Student: What is the target, and where does the binder sit?

Tutor: It is cytidine deaminase, possibly just one domain of it. The binder is a nanobody, placed against the target's N-terminal helix and a neighbouring loop and strand. Structures and outcomes here are all computed, with binding judged by how a model scores the interface rather than by experiment.

Student: The target sequence is: MKTAEMLRIAREVSENAYSPYSKVRVAAVLYGEDGVYTGVNVENASFGLTVCAERIAVFKAISEGKRKFAKMLIYSPNLLPYPCGACRQVLAEFFSEDFEIIVTNGIEEEKFTLGELLPFNFKL

The starting nanobody, our first baseline, is: DVQLVESGGGLVQPGGSLRLSCAASGRTSDIYIMGWFRQAPGKAREFVVAITYDGYTKDAVSLEGRFTISRDNAKNTVYLQINSLRPEDTAVYYCASTDSLSISAFPDPENIDYWGQGTLVTVSS

A model of the two together, with the target as the first chain:
Amino acid sequence: MKTAEMLRIAREVSENAYSPYSKVRVAAVLYGEDGVYTGVNVENASFGLTVCAERIAVFKAISEGKRKFAKMLIYSPNLLPYPCGACRQVLAEFFSEDFEIIVTNGIEEEKFTLGELLPFNFKL
Amino acid sequence: DVQLVESGGGLVQPGGSLRLSCAASGRTSDIYIMGWFRQAPGKAREFVVAITYDGYTKDAVSLEGRFTISRDNAKNTVYLQINSLRPEDTAVYYCASTDSLSISAFPDPENIDYWGQGTLVTVSS
């Protein structure tokens, strides 16, 4: 699946974001051998309970027993949605340093490996 | 792969207008950004205008807004409206697309993944 198709999926699902507090809509598209999983940000009035789009996509895949993914596209029409440090650590639990992360607002894109975004991640 | 086919070129008089079309076929789900370059005789291929799937546009500043791009996503087609044509607009016009999602990368021909065969626009002097 090419990044253009991932973006089309992300744009469609981003309309489902629940972001009444920030007004920022974020969608994530997780892709690999085990298929396609999407997530959107779901905010809570208690901000510590907010769940980012990236984590929702990953947790859906994991809860279905899926593991083999190569890349994630993260989209927002409002800003360039770099993943926060917590989301980077969640991705690092399941994916290797060469896992590709694409960040876009539909006009510009930036590409990273997970290893570039979270070098020397915490492991037990 | 993606194939791009231009049409609509021809001979026009100075001050006239012309509308070029570029139809994409093949793996069109891979196309996010489409646009136009042109190449006058003896000159380098130069950027004219580009458009994202969502209608965001970027144009070459030197063309003073005379070149307008539009897109029909249902037909996988982009259009180039050229107004107030001048003899210096005489060139082969090439449709282009890139796998990149960054419209700011489009003006560099090295970033283009697919090229059309070109359509000739001649403005009589």

Numbering runs sequentially along each chain, without an antibody scheme. What happens with binder Ile103 to Ala, in CDR3?

Tutor: Computed binding drops sharply. Ile103 makes a backbone-to-backbone hydrogen bond with target Ile107, and with Ala the model finds no reliable pose. Ala has the same backbone groups, so the contact alone doesn't explain this. The larger side chain may help hold the loop in shape.

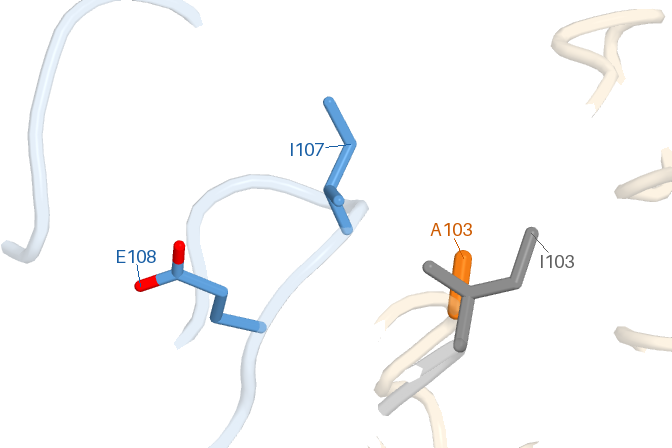
Ile103 to Ala near target Ile107 and Glu108, with the old side chain gray, the new one orange and target residues blue. Dashes in these pictures mark polar contacts in a single prediction; the text follows the consensus of the predictions, so the two can differ.

Student: What about Ser29 to Gly together with Tyr32 to Asn, in CDR1?

Tutor: This variant scores above the baseline and replaces it. Ser29's backbone hydrogen-bonds to target Arg8, whereas Gly only grazes Ala4, Glu5 and Arg8. Tyr32 rests against target Leu7 and Gly106 and hydrogen-bonds to the Gly106 backbone, whereas Asn just brushes Ala4, Leu7 and Arg11. Thinner contacts don't explain a gain. Smaller residues may let CDR1 settle differently, but neither mutation can be credited alone.

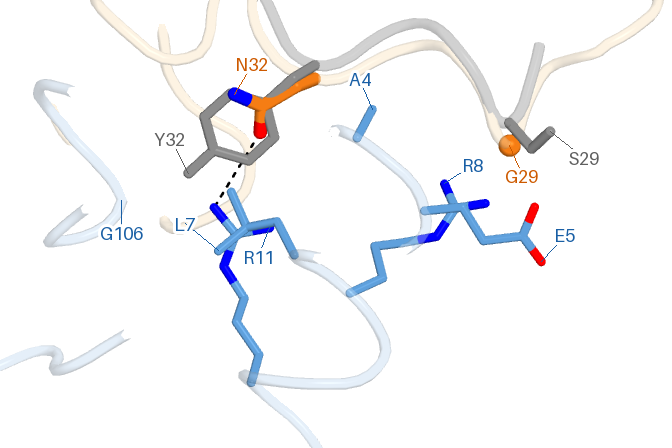
Ser29 to Gly and Tyr32 to Asn, with target Ala4, Glu5, Leu7, Arg8, Arg11 and Gly106.

Student: And Thr52 to Leu in CDR2, with Leu101 to His in CDR3?

Tutor: The pair lands far below the baseline, and its placement becomes uncertain. Thr52 only skims target Gly106 and Ile107. Leu101 nestles among target Thr3, Leu7, Thr104 and Glu109, with a backbone hydrogen bond to Glu109. A polar ring may suit that niche poorly, though the bulkier Leu52 could also contribute.

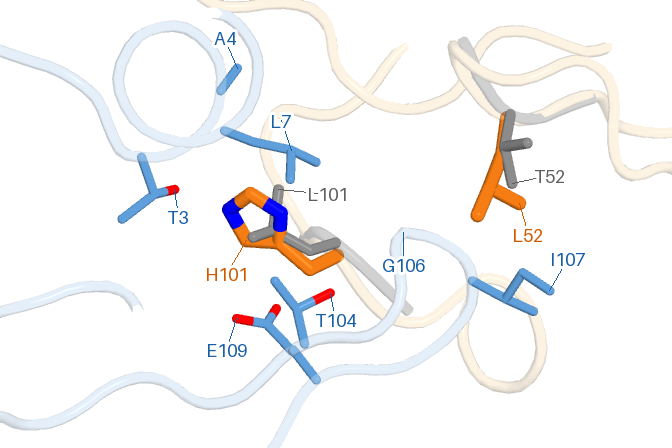
Thr52 to Leu and Leu101 to His, overlaid on the baseline pose near target Leu7, Thr104, Ile107 and Glu109.

Student: How does Ile31 to Leu in CDR1 fare alongside Tyr53 to Arg in CDR2?

Tutor: Computed binding goes down steeply, with no dependable pose. Ile31 lightly touches target Ala4 and Arg8, while Tyr53 lies against target Arg8 and Arg11. Replacing an aromatic ring with a positive charge beside those arginines plausibly causes repulsion, but the effect of Leu31 isn't separated out.

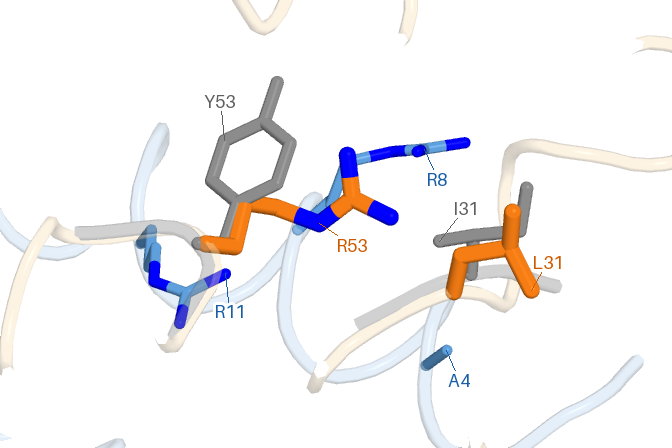
Ile31 to Leu and Tyr53 to Arg, overlaid on the baseline pose with target Ala4, Arg8 and Arg11.

Student: Suppose Gly29 goes to Asp and Tyr53 to Trp?

Tutor: That scores far below the baseline, and the model cannot place it with confidence. Gly29 sits near target Glu5, which could repel Asp. Trp is aromatic but may be too large for Tyr53's spot against Arg8 and Arg11. Either or both could be responsible.

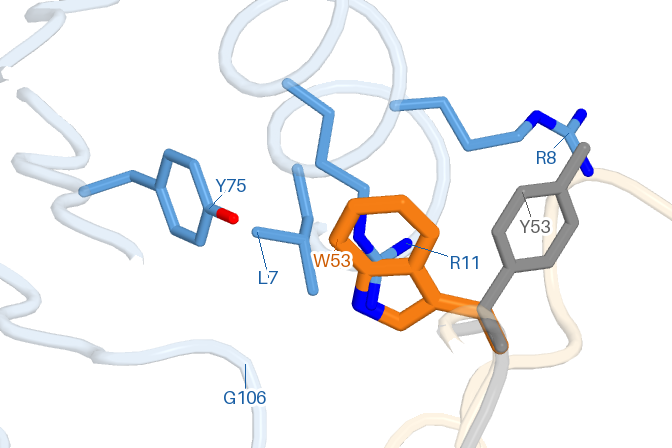
Tyr53 to Trp, overlaid on the baseline pose near target Leu7, Arg8, Arg11, Tyr75 and Gly106.

Student: What does Gly29 to Ala do by itself?

Tutor: Computed binding goes up, and this becomes the baseline. Where Gly only skirts the target helix, Ala sits against Glu5. Its methyl group probably adds a little contact surface without adding charge, and may also make CDR1 less floppy.

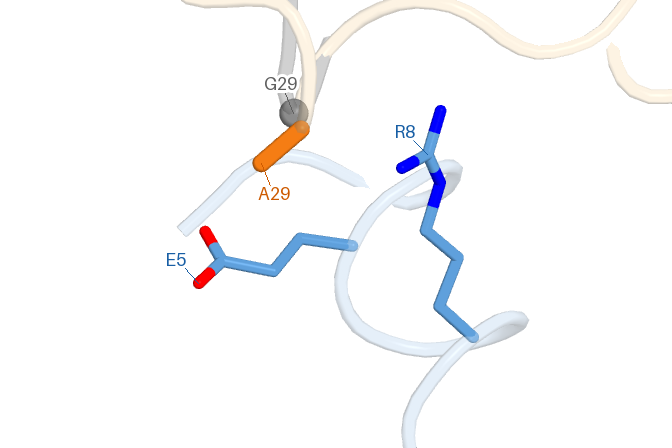
Gly29 to Ala beside target Glu5 and Arg8.

Student: And Ser104 to Gly, in CDR3?

Tutor: It scores well below the baseline, a large loss. Ser104 hydrogen-bonds to target Glu108, while Gly keeps no lasting contact. Binder Ser102 also loses its hydrogen bond to Glu108, the salt bridge from binder Asp99 to target Lys2 disappears, and framework Arg71 comes near the like-charged target Arg8. Removing the hydroxyl and adding flexibility seems to unsettle the wider loop.

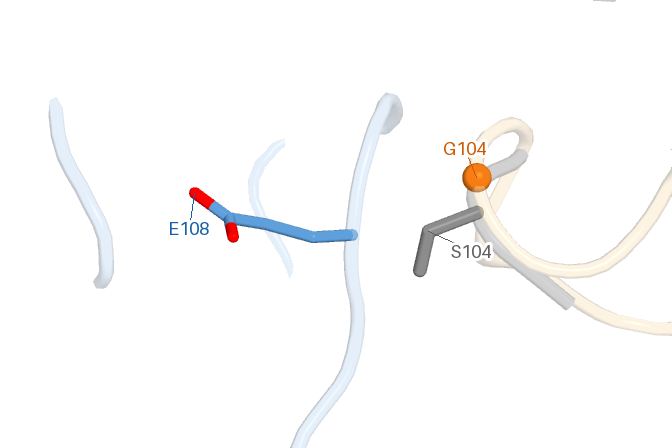
Ser104 to Gly beside target Glu108.

Student: What about Ala29 to Ser with Leu101 to Arg?

Tutor: Computed binding falls a long way, and no convincing pose emerges. The pair alters both Ala29's contact with target Glu5 and Leu101's niche by target Leu7. The starting design holds a pose with Ser29, so the long, charged Arg is the likelier cause, though this variant doesn't isolate it.

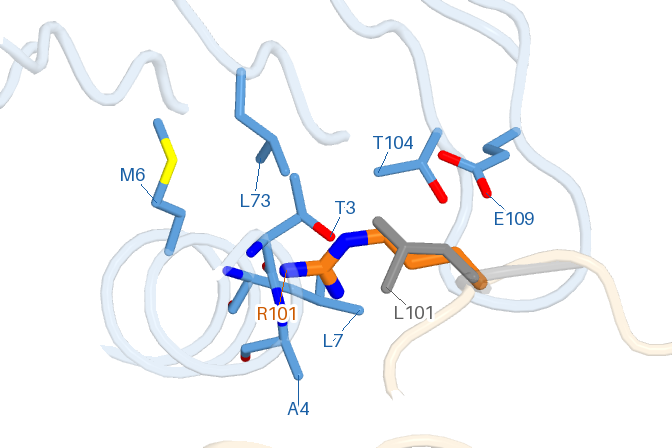
Leu101 to Arg, overlaid on the baseline pose near target Thr3, Leu7, Leu73, Thr104 and Glu109.

Student: How does Ile103 to Asp turn out?

Tutor: Far below the baseline, with the pose unresolved. Asp could in principle keep the backbone bond to target Ile107, but it brings a negative charge near Glu108. Since neutral Ala is also a large loss, the shared cause may be the removal of Ile's branched, hydrophobic bulk.

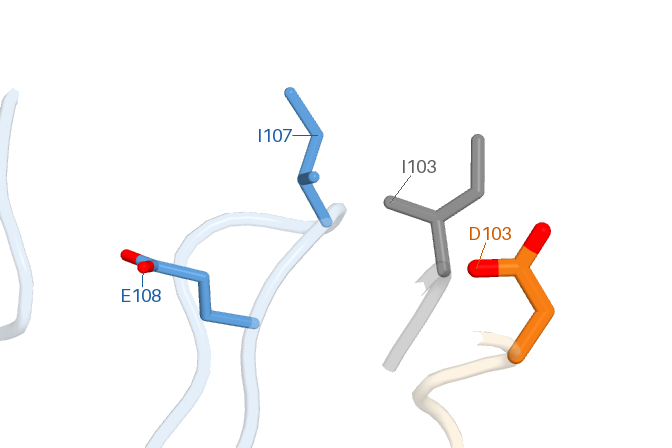
Ile103 to Asp near target Ile107 and Glu108.

Student: And Asn32 to Leu?

Tutor: Computed binding goes down heavily, and the model no longer settles on a pose. Asn32 makes only glancing contact with target Ala4 and Leu7, which doesn't explain so large an effect. Both Asn and the original Tyr can hydrogen-bond through their side chains, so a polar group may matter here.

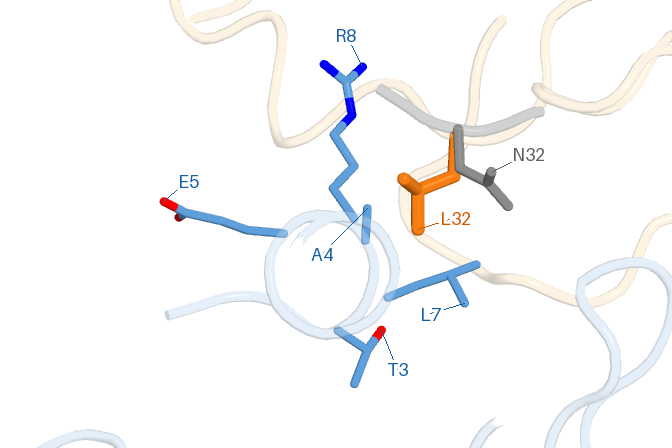
Asn32 to Leu, overlaid on the baseline pose near target Ala4, Leu7 and Arg8.

Student: What comes of Lys58 to Leu, in CDR2?

Tutor: It scores above the baseline and is carried forward. Neither Lys nor Leu holds a contact with the target, but new ones appear elsewhere. Binder Arg27 forms a salt bridge with target Glu5, Leu101 reaches Ala4, and Ser104's backbone hydrogen-bonds to Glu108. The effect looks indirect, perhaps a small shift in how the nanobody sits.

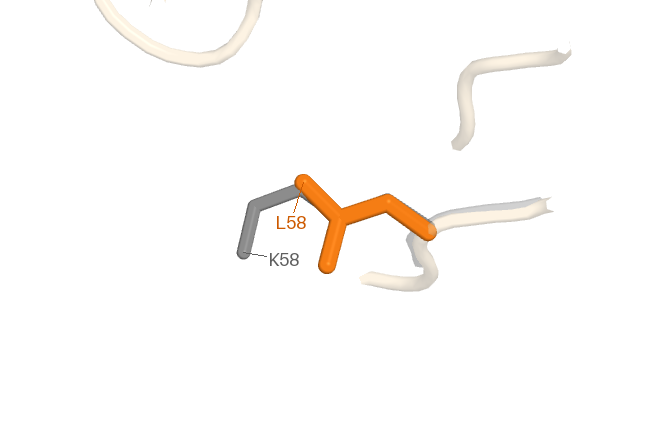
Lys58 to Leu, with no target residue close enough to be drawn.

Student: And Leu101 to Arg on its own?

Tutor: That takes computed binding down sharply, leaving no trustworthy pose. Leu101 fits against target Thr3, Ala4, Leu7 and Glu109, and its backbone bonds to Glu109. Although Arg might pair with that glutamate, the niche appears to prefer a compact hydrophobic group. That would also fit the variant carrying His.

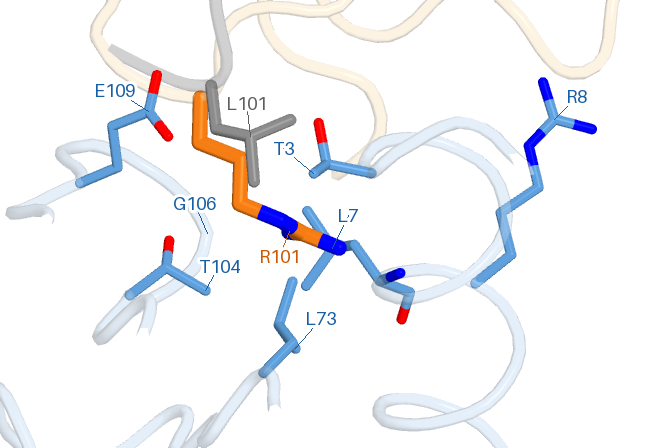
Leu101 to Arg, overlaid on the baseline pose near target Thr3, Leu7, Arg8, Thr104 and Glu109.

Student: What about Tyr53 to Phe?

Tutor: The score is about level, so the baseline keeps Tyr. Phe lies against target Arg8 and Arg11 just as Tyr does. Aromatic faces pair well with arginine side chains, and the ring seems to do the work here, with little help from the hydroxyl.

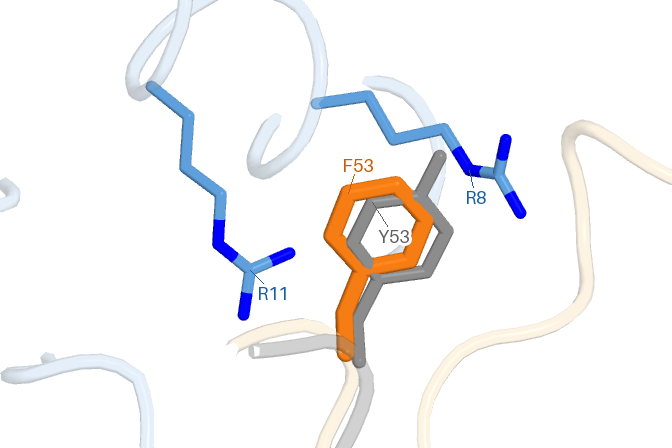
Tyr53 to Phe against target Arg8 and Arg11.

Student: How about Ala29 to Glu with Asn32 to Tyr?

Tutor: Together they score far below the baseline. Position 29 trades its contact with target Glu5 for a backbone hydrogen bond to Arg8, and Tyr32 regains its original contacts with Leu7 and Gly106. Meanwhile, binder Arg27 loses its salt bridge to Glu5 and binder Thr28 its backbone bond to Arg8, although an unfavorable approach of binder Asp30 to Glu5 also goes. CDR1 appears to shift, whether through Glu's charge, Tyr's bulk or both.

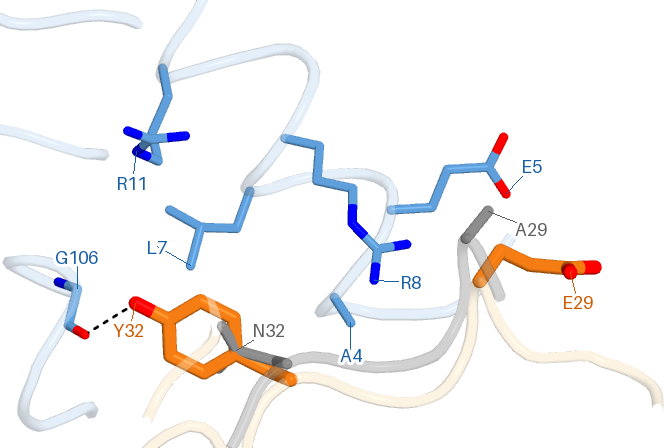
Ala29 to Glu and Asn32 to Tyr, with target Glu5, Leu7, Arg8 and Gly106.

Student: And Ser102 to Asn, in CDR3?

Tutor: Computed binding goes down by a wide margin, and the pose is left in doubt. Ser102 tucks against target Glu108 and hydrogen-bonds to it and to the backbone of Glu109. Asn is polar too, but its longer amide probably cannot match that close geometry.

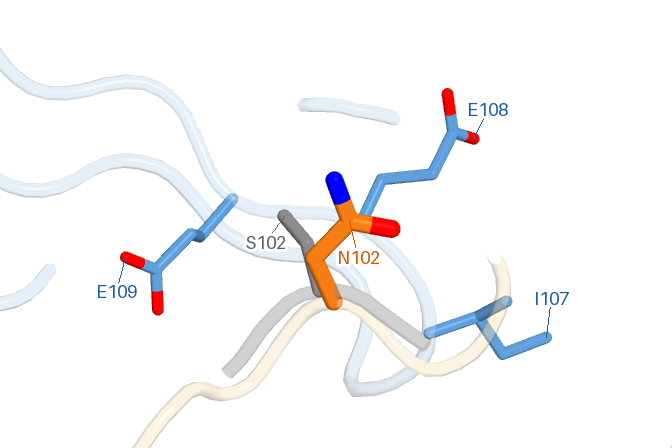
Ser102 to Asn near target Ile107, Glu108 and Glu109.

Student: What does Ile112 to Val do, further along CDR3?

Tutor: It scores below the baseline, a plain loss rather than a large one. Neither residue keeps contact with the target, but framework Arg71 moves near the like-charged target Arg8. Ile112 may support the loop from within, though the contacts don't establish that.

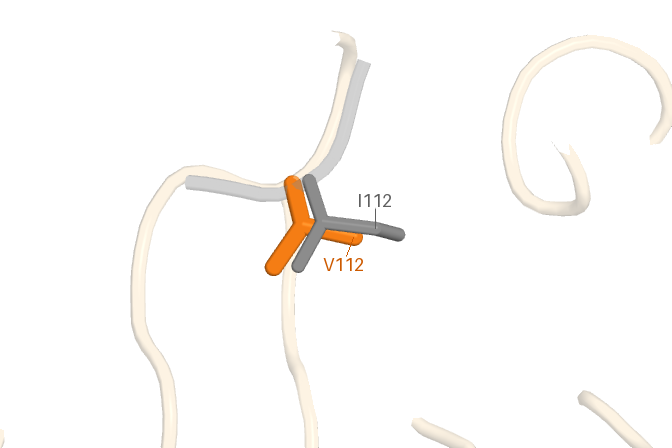
Ile112 to Val, with no target residue close enough to be drawn.

Student: Which design is best overall?

Tutor: The one carrying Ala29, Asn32 and Leu58. Its computed binding is far above the start, and its predicted interface is confident.

Its sequence is: DVQLVESGGGLVQPGGSLRLSCAASGRTADINIMGWFRQAPGKAREFVVAITYDGYTLDAVSLEGRFTISRDNAKNTVYLQINSLRPEDTAVYYCASTDSLSISAFPDPENIDYWGQGTLVTVSS

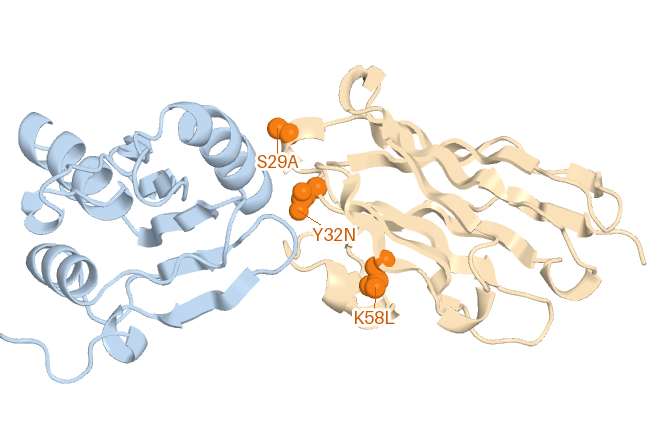
The whole final complex, with the target pale blue, the binder pale orange and side chains that differ from the start as orange spheres.

Student: So what does this target want from a binder?

Tutor: The predictions favor a CDR3 fitted closely to target Ile107 through Glu109. That means hydrophobic Leu101 in the niche by target Leu7, Ile103 at the backbone pairing, and small hydroxyls at Ser102 and Ser104 for target Glu108. Binder Ser100 bonds to Glu109, while Asp99 and Tyr114 engage target Lys2.

Along the helix, they favor Tyr or Phe at binder position 53 against target Arg8 and Arg11, with Asp54 pairing with Arg11 and Arg27 with Glu5. CDR1 does best with small, neutral Ala29 and polar Asn32, while the backbones of Thr28 and Ile31 bond to Arg8. Away from the interface, Leu58 and Ile112 are preferred.

They argue against Arg at 101, Ala or Asp at 103, Asn at 102, Gly at 104 and Leu at 32. Acidic residues at 29, Arg or Trp at 53 and His at 101 also look unfavorable, though each appears only alongside another mutation.